A minibinder for a COQ10 START domain protein

The target, a coenzyme Q-binding COQ10 START domain-containing protein from Alphaproteobacteria: MRISRSCAKRARYSWRGGSVTTHRETLQLPYRPEDLFELASDVARYPEFIPWIKALQVSDRRESDGRMQCHAEASVGFKGFSETFVTDVDARREGFAIDVSLVRGPFRKLRNTWRFAPGGEGSRVEFSIEFEFRNFVLQTLADANKAYAVKRVIDAFVKEAARRYAGAAA

The starting binder, a helical protein of 68 residues: DEEEEEKKKLKREIAKVIYEIIKNNPKNKKLVSALKKILKAVMNYDFSVKQLKEALKLLQILKRELSQ

The predicted pose of the binder on its target:
Amino acid sequence: MRISRSCAKRARYSWRGGSVTTHRETLQLPYRPEDLFELASDVARYPEFIPWIKALQVSDRRESDGRMQCHAEASVGFKGFSETFVTDVDARREGFAIDVSLVRGPFRKLRNTWRFAPGGEGSRVEFSIEFEFRNFVLQTLADANKAYAVKRVIDAFVKEAARRYAGAAA
Amino acid sequence: DEEEEEKKKLKREIAKVIYEIIKNNPKNKKLVSALKKILKAVMNYDFSVKQLKEALKLLQILKRELSQ
Repeated sequence: MRISRSCAKRARYSWRGGSVTTHRETLQLPYRPEDLFELASDVARYPEFIPWIKALQVSDRRESDGRMQCHAEASVGFKGFSETFVTDVDARREGFAIDVSLVRGPFRKLRNTWRFAPGGEGSRVEFSIEFEFRNFVLQTLADANKAYAVKRVIDAFVKEAARRYAGAAA
Repeated sequence: DEEEEEKKKLKREIAKVIYEIIKNNPKNKKLVSALKKILKAVMNYDFSVKQLKEALKLLQILKRELSQ
């Protein structure tokens, strides 16, 4: 038997991306889980308080039995970078849970979750994000700065929650 | 060929911009580490001309923003 094996070509592989970037954050806020859920699920108003979201258009909105589903087309910009992407938003009042996933955009993967549960005098908030950009420079830079970027989103959320709910009679 | 020569030119320009950013921001260790990873990827993988152009554009924006 003769096996013809061509000379090993030092092939340069096409970029397949690195690993998916993940980040999780947990915090305690002095507001009801219902109120925080409503804030987080109100994605059409994100441009009003989340720094990099320039615009967001909601389409295909459906709501039944305490579950809201829609598509959100977001335009984001940060220091000369700008992109547009579409996500599927699935907000369930049972369990105060929000799941956001990629429909299309500059990502190979995008998933974000919010969970709100009673805790202390308010709520325990759990936030997670997973992402991988198609552009390898952007992915590498975003991975290196993920904690800062998530902190800015969380800080914006906390500030908006305070504006809406602090001192209110409910 | 012409495509491979364009890739080489883009890779040289990408490396130049990366080294300039590192030289001017040596204390930002997370940034330096990320830029070294980007340079390694450019040298080890067969990116398309489009991918290399997009990478260069992003790096040039980053360099400008860090100079302010």

The site on the target includes a largely hydrophobic helical stretch bearing Phe136, Val137, Leu138, Thr140 and Leu141, preceded by the loop residue Asn135. Target residues Lys79 to Glu83 form one flank, and Arg10 to Trp15 form another. The binder faces this surface with its second and third helices and the loop between them.

Nothing here is measured: the structures are computed, and every binding outcome is inferred from them. Each step makes several edits to the template, the best design so far.

1. The first edits are I38L, D46R, A55L and I61A. Binder Ile38 lies against target Phe136, Val137, Thr140 and Leu141, and Asp46 meets target Arg12 and pairs backbones with Tyr13. Ala55 faces target Phe136 and Val137, while Ile61 covers Phe81. Swapped into the template, these edits severely impair predicted binding and are dropped. The variant cannot be placed reliably on the target. Crowding at position 55, or a new positive charge beside target Arg12, could contribute.

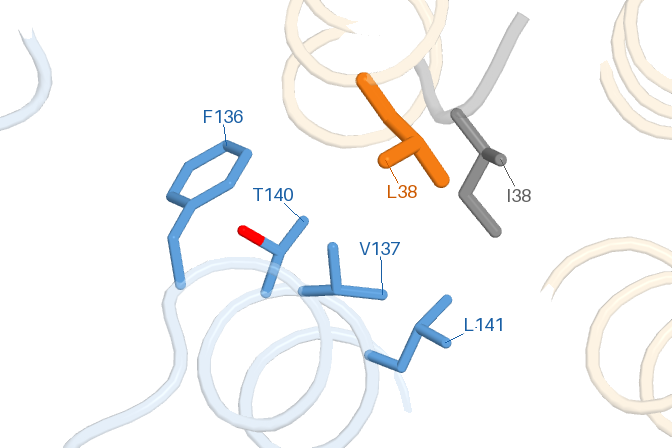
The I38L edit with target Phe136, Val137, Thr140 and Leu141, showing the old side chain in gray, the new one in orange and target residues in blue. Dashes in these pictures mark polar contacts in a single prediction; only those that persist from model to model count as bonds in the text.

2. Next come K36Y, M43E, Y45F and I61K. Binder Lys36 has no lasting contact, Met43 makes a backbone hydrogen bond with target Arg12, Tyr45 touches target Tyr13 and Trp15, and Ile61 meets target Phe81. The edits likely make the design a looser binder than the template, which stays. Glu43 loses the bond, and Phe45 keeps only target Trp15. Lys61 bonds to the backbone of target Ser82, but both it and binder Leu58 leave target Phe81. The new polar contact may be poor compensation for that lost packing.

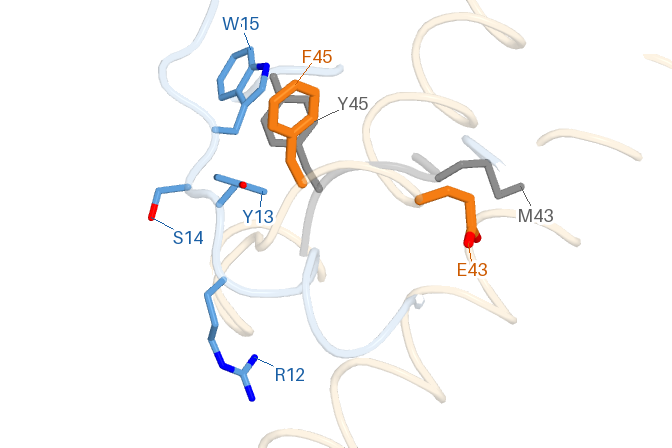
Y45F and M43E with target Arg12, Tyr13, Ser14 and Trp15.

3. This step makes F47I, L58A and L59T. Binder Phe47, in the loop, touches target Trp15 and Phe136. On the third helix, Leu58 spans target Phe81, Asn135, Val137 and Leu138, and Leu59 meets Val137. With these edits in place, the binder is predicted to underperform the template badly, and they are discarded. Ile47 keeps its partners, but Ala58 reaches only target Val137 and Leu138, and Thr59 just grazes Val137. The shorter side chains probably leave the hydrophobic center underfilled.

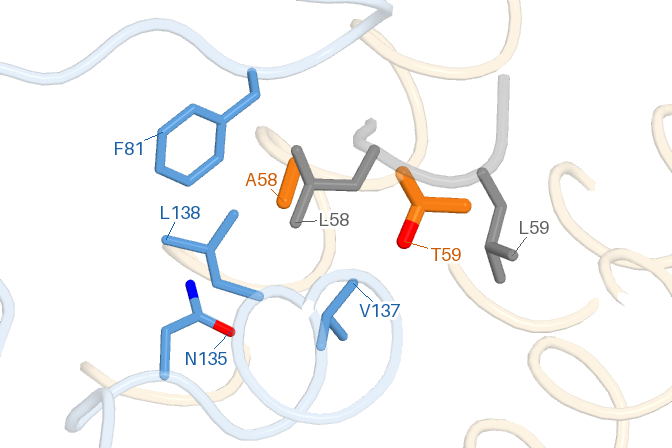
L58A and L59T with target Phe81, Asn135, Val137 and Leu138.

4. The edits are A34L, E54L, I61F and L62K. Binder Ala34 brushes target Thr140, Leu141 and Ala144, and Glu54 brushes target Asn135. Ile61 and Leu62 rest on target Phe81 and Leu141, respectively. Introduced together, the edits greatly weaken modelled binding, so the template stands. No dependable complex emerges. Burying a lysine charge against target Leu141 would be costly, although the added bulk at positions 34 and 61 may also matter.

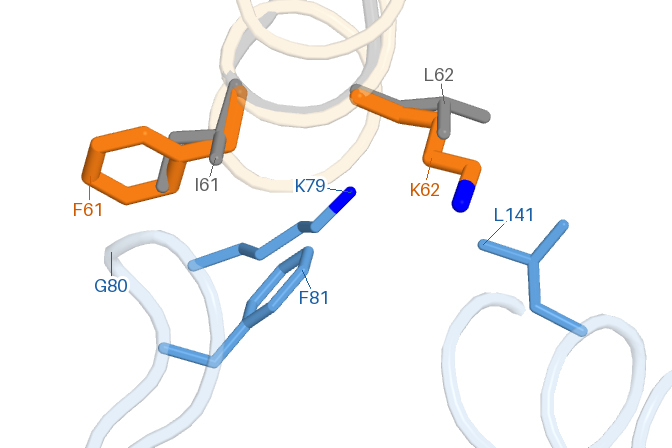
I61F and L62K, overlaid on the template's pose, with target Lys79, Gly80, Phe81 and Leu141.

5. K37Y, V42E, F47M and L58R follow. Binder Lys37 touches target Thr140, Val42 and Phe47 both meet target Phe136, and Leu58 sits between target Phe81 and the helical stretch. The result is likely a looser binder than the template and is set aside. The binder repositions, and Tyr37 gains target Phe136, but Glu42 disengages and Met47 makes only glancing contacts. Arg58 retains target Leu138 alone, suggesting that a flexible, charged side chain fits this mostly nonpolar spot poorly.

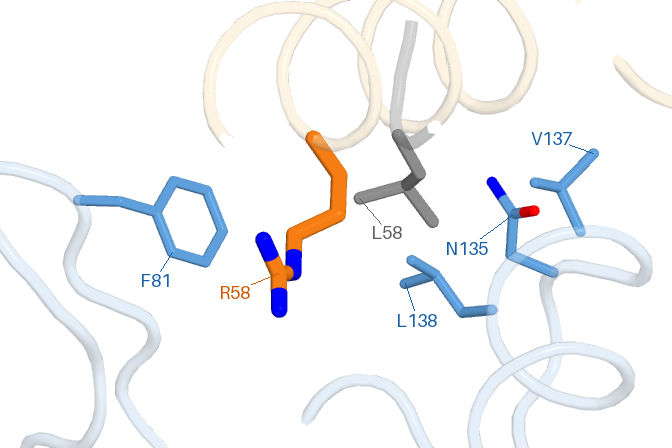
L58R with target Phe81, Asn135, Val137 and Leu138.

6. K50S, Q51E and A55G all fall early in the third helix. Binder Lys50 has no regular partner, Gln51 skims target Phe136, and Ala55 presses against target Phe136 and Val137. With these edits, the binder is predicted to outperform the template and becomes the new one. Glu51 makes a backbone hydrogen bond with target Asn135, and binder Glu54 settles against the same residue, while Gly55 touches the target only lightly. Removing the methyl group may let the helix approach Asn135 more closely. The gain comes even though binder Ala41 leaves target Phe136 and binder Asp46 loses its backbone bond to target Tyr13.

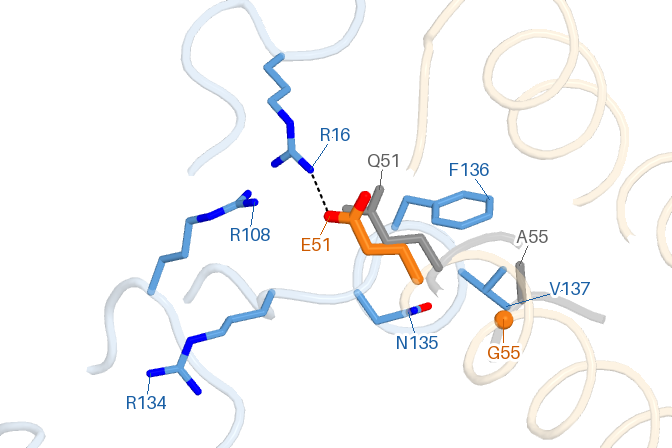
A55G and Q51E with target Arg16, Arg108, Arg134, Asn135, Phe136 and Val137.

7. This step brings K23R, A41G, F47L and L58Y. Binder Lys23 is outside the interface, Ala41 now meets target Trp15, and Phe47 touches target Trp15 and Phe136. Leu58 contacts target Phe81, Asn135, Val137 and Leu138. Swapped into the template, the edits boost predicted binding, and all are carried forward. Tyr58 lies against target Phe81, Asn135 and Leu138 and hydrogen-bonds to target Glu83, so it plausibly serves both the nonpolar patch and its polar rim. Leu47 keeps target Phe136, which Gly41 grazes. That ring loses binder Ile38 and Val42 as close partners but gains Tyr45, and binder Asp46 recovers its backbone bond. The credit cannot be assigned to one edit.

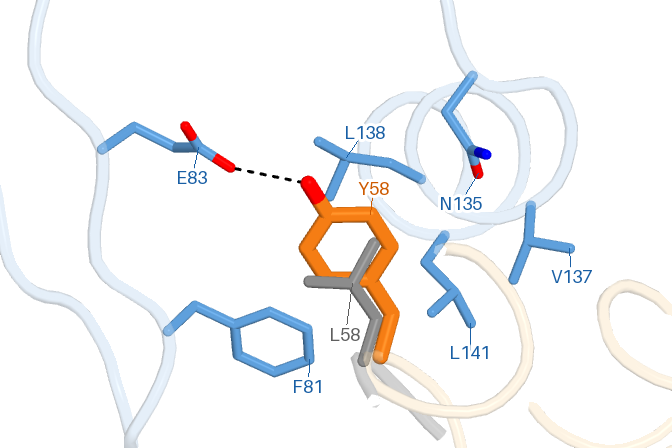
L58Y with target Phe81, Glu83, Asn135, Val137, Leu138 and Leu141.

8. The edits are I21M and N24E in the first helix and Q60R in the third. None of the original residues has a persistent target contact. The variant is likely neither a tighter nor a looser binder, and the template is retained. The replacements also stay clear of the target, which probably explains the tolerance.

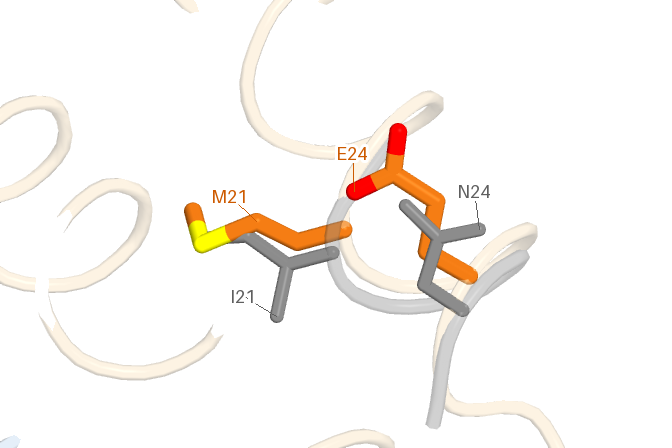
I21M and N24E, with no target residue near enough to draw.

9. N44W, Y58H, I61G and L62V come next. Binder Asn44 brushes target Arg10, and Tyr58 holds its place between target Phe81, Glu83, Asn135 and Leu138. Ile61 covers target Gly80 and Phe81, and Leu62 meets target Leu141. With these edits, the binder is expected to underperform the template and is not kept. Trp44 gains target Tyr13, and Val62 still reaches target Leu141. His58 preserves the bond to target Glu83 but loses Asn135, while Gly61 gives up Phe81. The bond alone apparently cannot offset thinner packing.

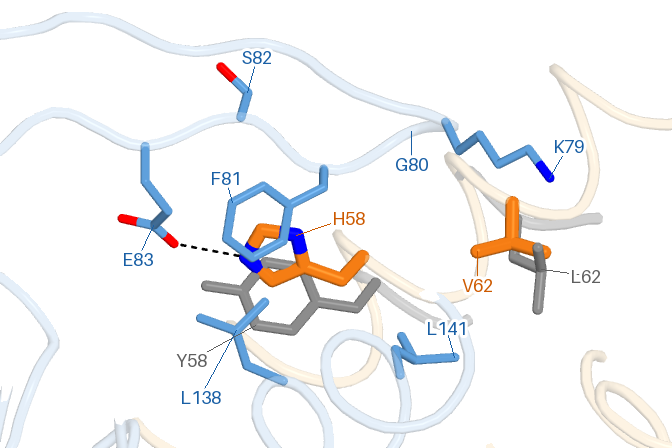
Y58H and L62V with target Lys79, Gly80, Phe81, Ser82, Glu83, Leu138 and Leu141.

10. This step makes Y19F, E65A and S67A. Of the original binder residues, only Glu65 engages the target, at Lys79 and Gly80. Swapped in, the edits leave predicted binding essentially unaltered, and the template stays. None of the new residues holds a contact, so the peripheral one made by Glu65 seems to contribute little.

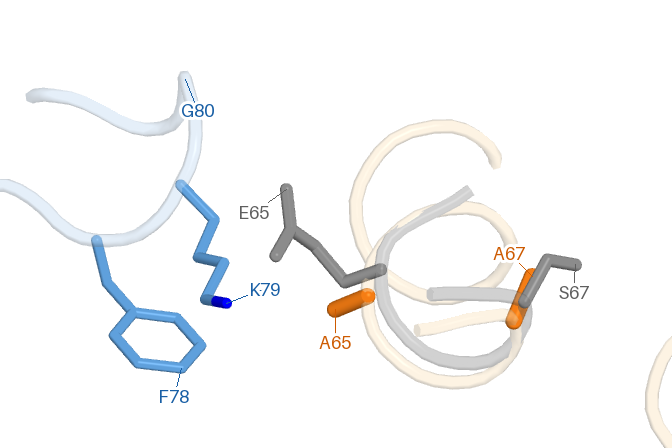
E65A and S67A with target Phe78, Lys79 and Gly80.

11. The edits are L35Y, I38N, G55I and L59I. Binder Leu35 skims target Leu141, and Ile38 rests on target Val137, Thr140 and Leu141. Gly55 lies close to target Asn135 and Val137, and Leu59 meets Val137. The combination likely makes a much looser binder and is rejected. Its position on the target is uncertain. Asn38 would put a polar amide on a hydrophobic surface, and Ile55 would add bulk where there appears to be little room.

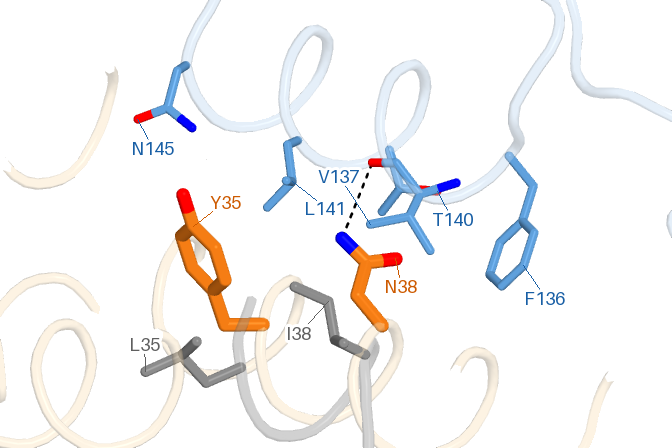
I38N and L35Y with target Phe136, Val137, Thr140, Leu141 and Asn145.

12. I38L, E51P and L62D follow. Binder Ile38 and Leu62 share target Leu141, and Glu51 supplies the backbone bond with target Asn135. With these edits in place, the binder is predicted to fall far below the template, which remains. Again the modelling finds no trustworthy arrangement. Asp62 would bring charge to a nonpolar contact, and proline, lacking an amide hydrogen, could disrupt the bonding at position 51. Whether the conservative I38L does harm by itself is unresolved.

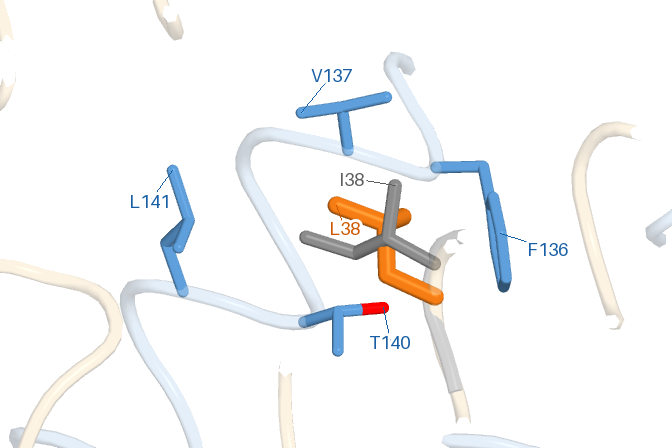
I38L, overlaid on the template's pose, with target Phe136, Val137, Thr140 and Leu141.

13. This step combines K37W, I38F, G41V and Y45I. Binder Lys37 and Gly41 lightly touch target Phe136, with Lys37 also near Thr140. Ile38 sits on the target's helical stretch, and Tyr45 contacts target Trp15 and Phe136. Placed in the template, the edits sharply impair predicted binding and are abandoned. No convincing binding mode is found. The larger residues may overcrowd the face of the second helix, while Ile45 removes an aromatic partner for the target's rings.

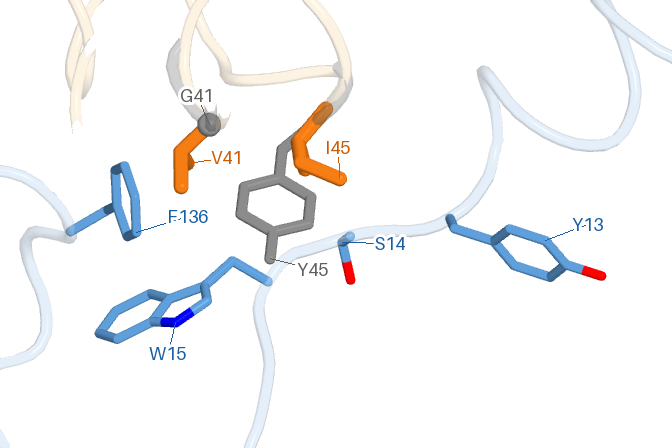
Y45I and G41V, overlaid on the template's pose, with target Tyr13, Ser14, Trp15 and Phe136.

14. The edits are D46E, E51Q and L62E. Binder Asp46 and Glu51 make backbone bonds with target Tyr13 and Asn135, respectively, and Leu62 leans on target Leu141. The variant is likely a looser binder than the template and goes no further. Gln51 keeps its bond, but Glu46 loses the pairing and only brushes target Ala11. Glu62 leaves the interface, consistent with target Leu141 preferring a hydrophobic neighbor.

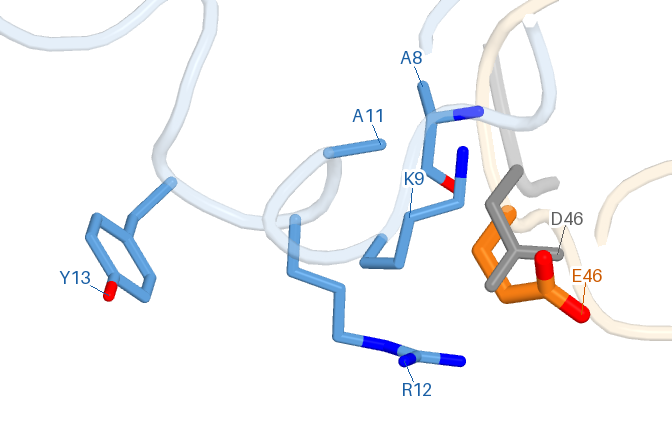
D46E with target Ala8, Lys9, Ala11, Arg12 and Tyr13.

15. Next are V42E, N44Q, E51D and Y58F. Binder Val42 grazes target Phe136 and Val137, and Asn44 grazes target Arg10. Glu51 bonds with target Asn135, and Tyr58 with target Glu83. So edited, the binder is predicted to underperform the template, which is kept. It sits differently on the target, with Glu42 against target Trp15 and Phe136, and Phe58 among target Phe81, Val137, Leu138 and Leu141. The hydrogen bonds from binder positions 46, 51 and 58 are lost, and new ones from Tyr45 and Glu54 apparently do not make up for the rearrangement.

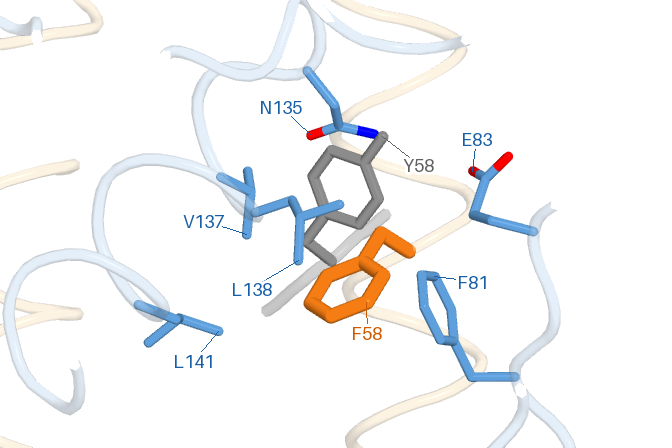
Y58F with target Phe81, Glu83, Asn135, Val137, Leu138 and Leu141.

16. This step makes E54Q, Y58F and L62H. Binder Glu54 touches target Asn135 and lies near the like-charged target Glu83, to which Tyr58 bonds. Leu62 meets target Leu141. Swapped into the template, the edits impair predicted binding and are not adopted. Gln54 removes the charge repulsion and hydrogen-bonds to target Glu83 and Asn135. However, Phe58 keeps its packing without the hydroxyl's bond, and His62 only skims target Leu141 and Asn145. These losses may mask a benefit at position 54.

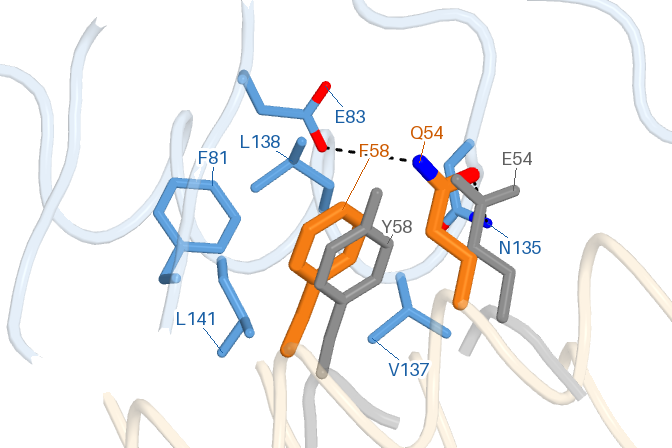
Y58F and E54Q with target Phe81, Glu83, Asn135, Val137, Leu138 and Leu141.

17. The edits are G41A, Y45F and I61K. Binder Gly41 is near target Phe136, Tyr45 lies against target Trp15 and Phe136, and Ile61 covers target Gly80 and Phe81. They likely make the design a far looser binder, and the template is unchanged. The binder moves, Ala41 and Phe45 have no lasting contacts, and the backbone bonds of binder Asp46 and Glu51 disappear. Lys61 forms a salt bridge with target Glu83, but, as in step 2, its polar contact seems an inadequate substitute for hydrophobic packing.

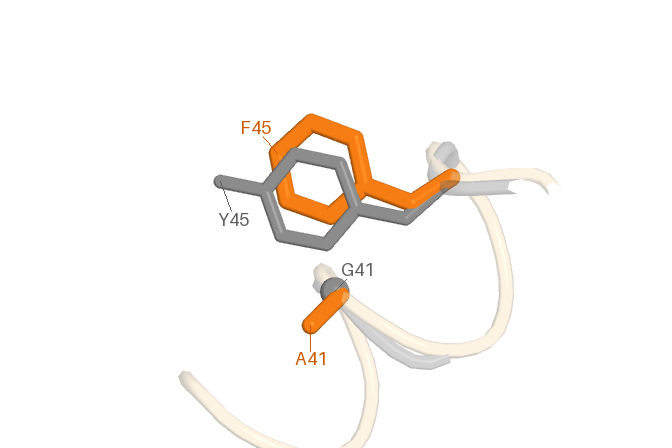
Y45F and G41A, with the template overlaid on the variant's pose and no target residue near enough to draw.

The best design is the template from step 7, carrying K23R, A41G, F47L, K50S, Q51E, A55G and L58Y. It is predicted to bind far better than the starting design, and its interface is modelled with confidence.

Its sequence: DEEEEEKKKLKREIAKVIYEIIRNNPKNKKLVSALKKILKGVMNYDLSVSELKEGLKYLQILKRELSQ

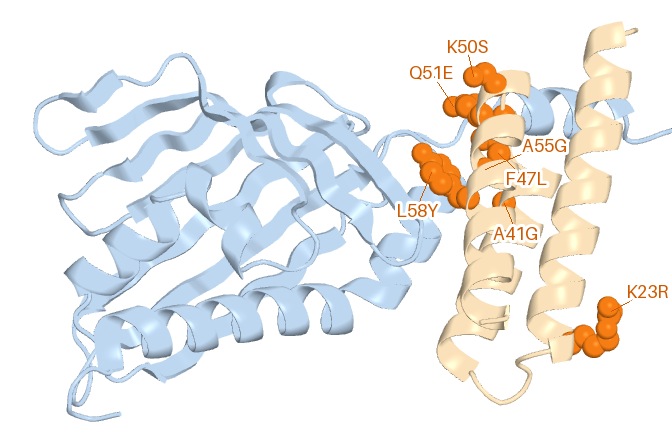
The final complex, with the target in pale blue, the binder in pale orange and side chains that differ from the start as orange spheres.

What this target wants must be read from groups of edits, since none is tested alone. The predictions favor an aliphatic core, with binder Ile38, Leu59 and Leu62 covering target Val137, Thr140 and Leu141, and binder Ile61 over target Gly80 and Phe81. At position 58 they favor tyrosine, which both fills the space by target Phe81 and Leu138 and bonds to Glu83. In the loop, Tyr45 and Leu47 enclose target Phe136, with Tyr45 also reaching Trp15. Backbone bonds from binder Asp46 to target Tyr13 and from binder Glu51 to target Asn135 complete the interface, and glycines at 41 and 55 appear to allow a close approach.

The predictions argue against bulk at those glycines, against charged or polar replacements at 38, 61 and 62, and against giving up either tyrosine. New polar contacts do not appear to repay lost hydrophobic packing. Binder positions 19, 21, 24, 60, 65 and 67 tolerate the edits tried, with little change in predicted binding.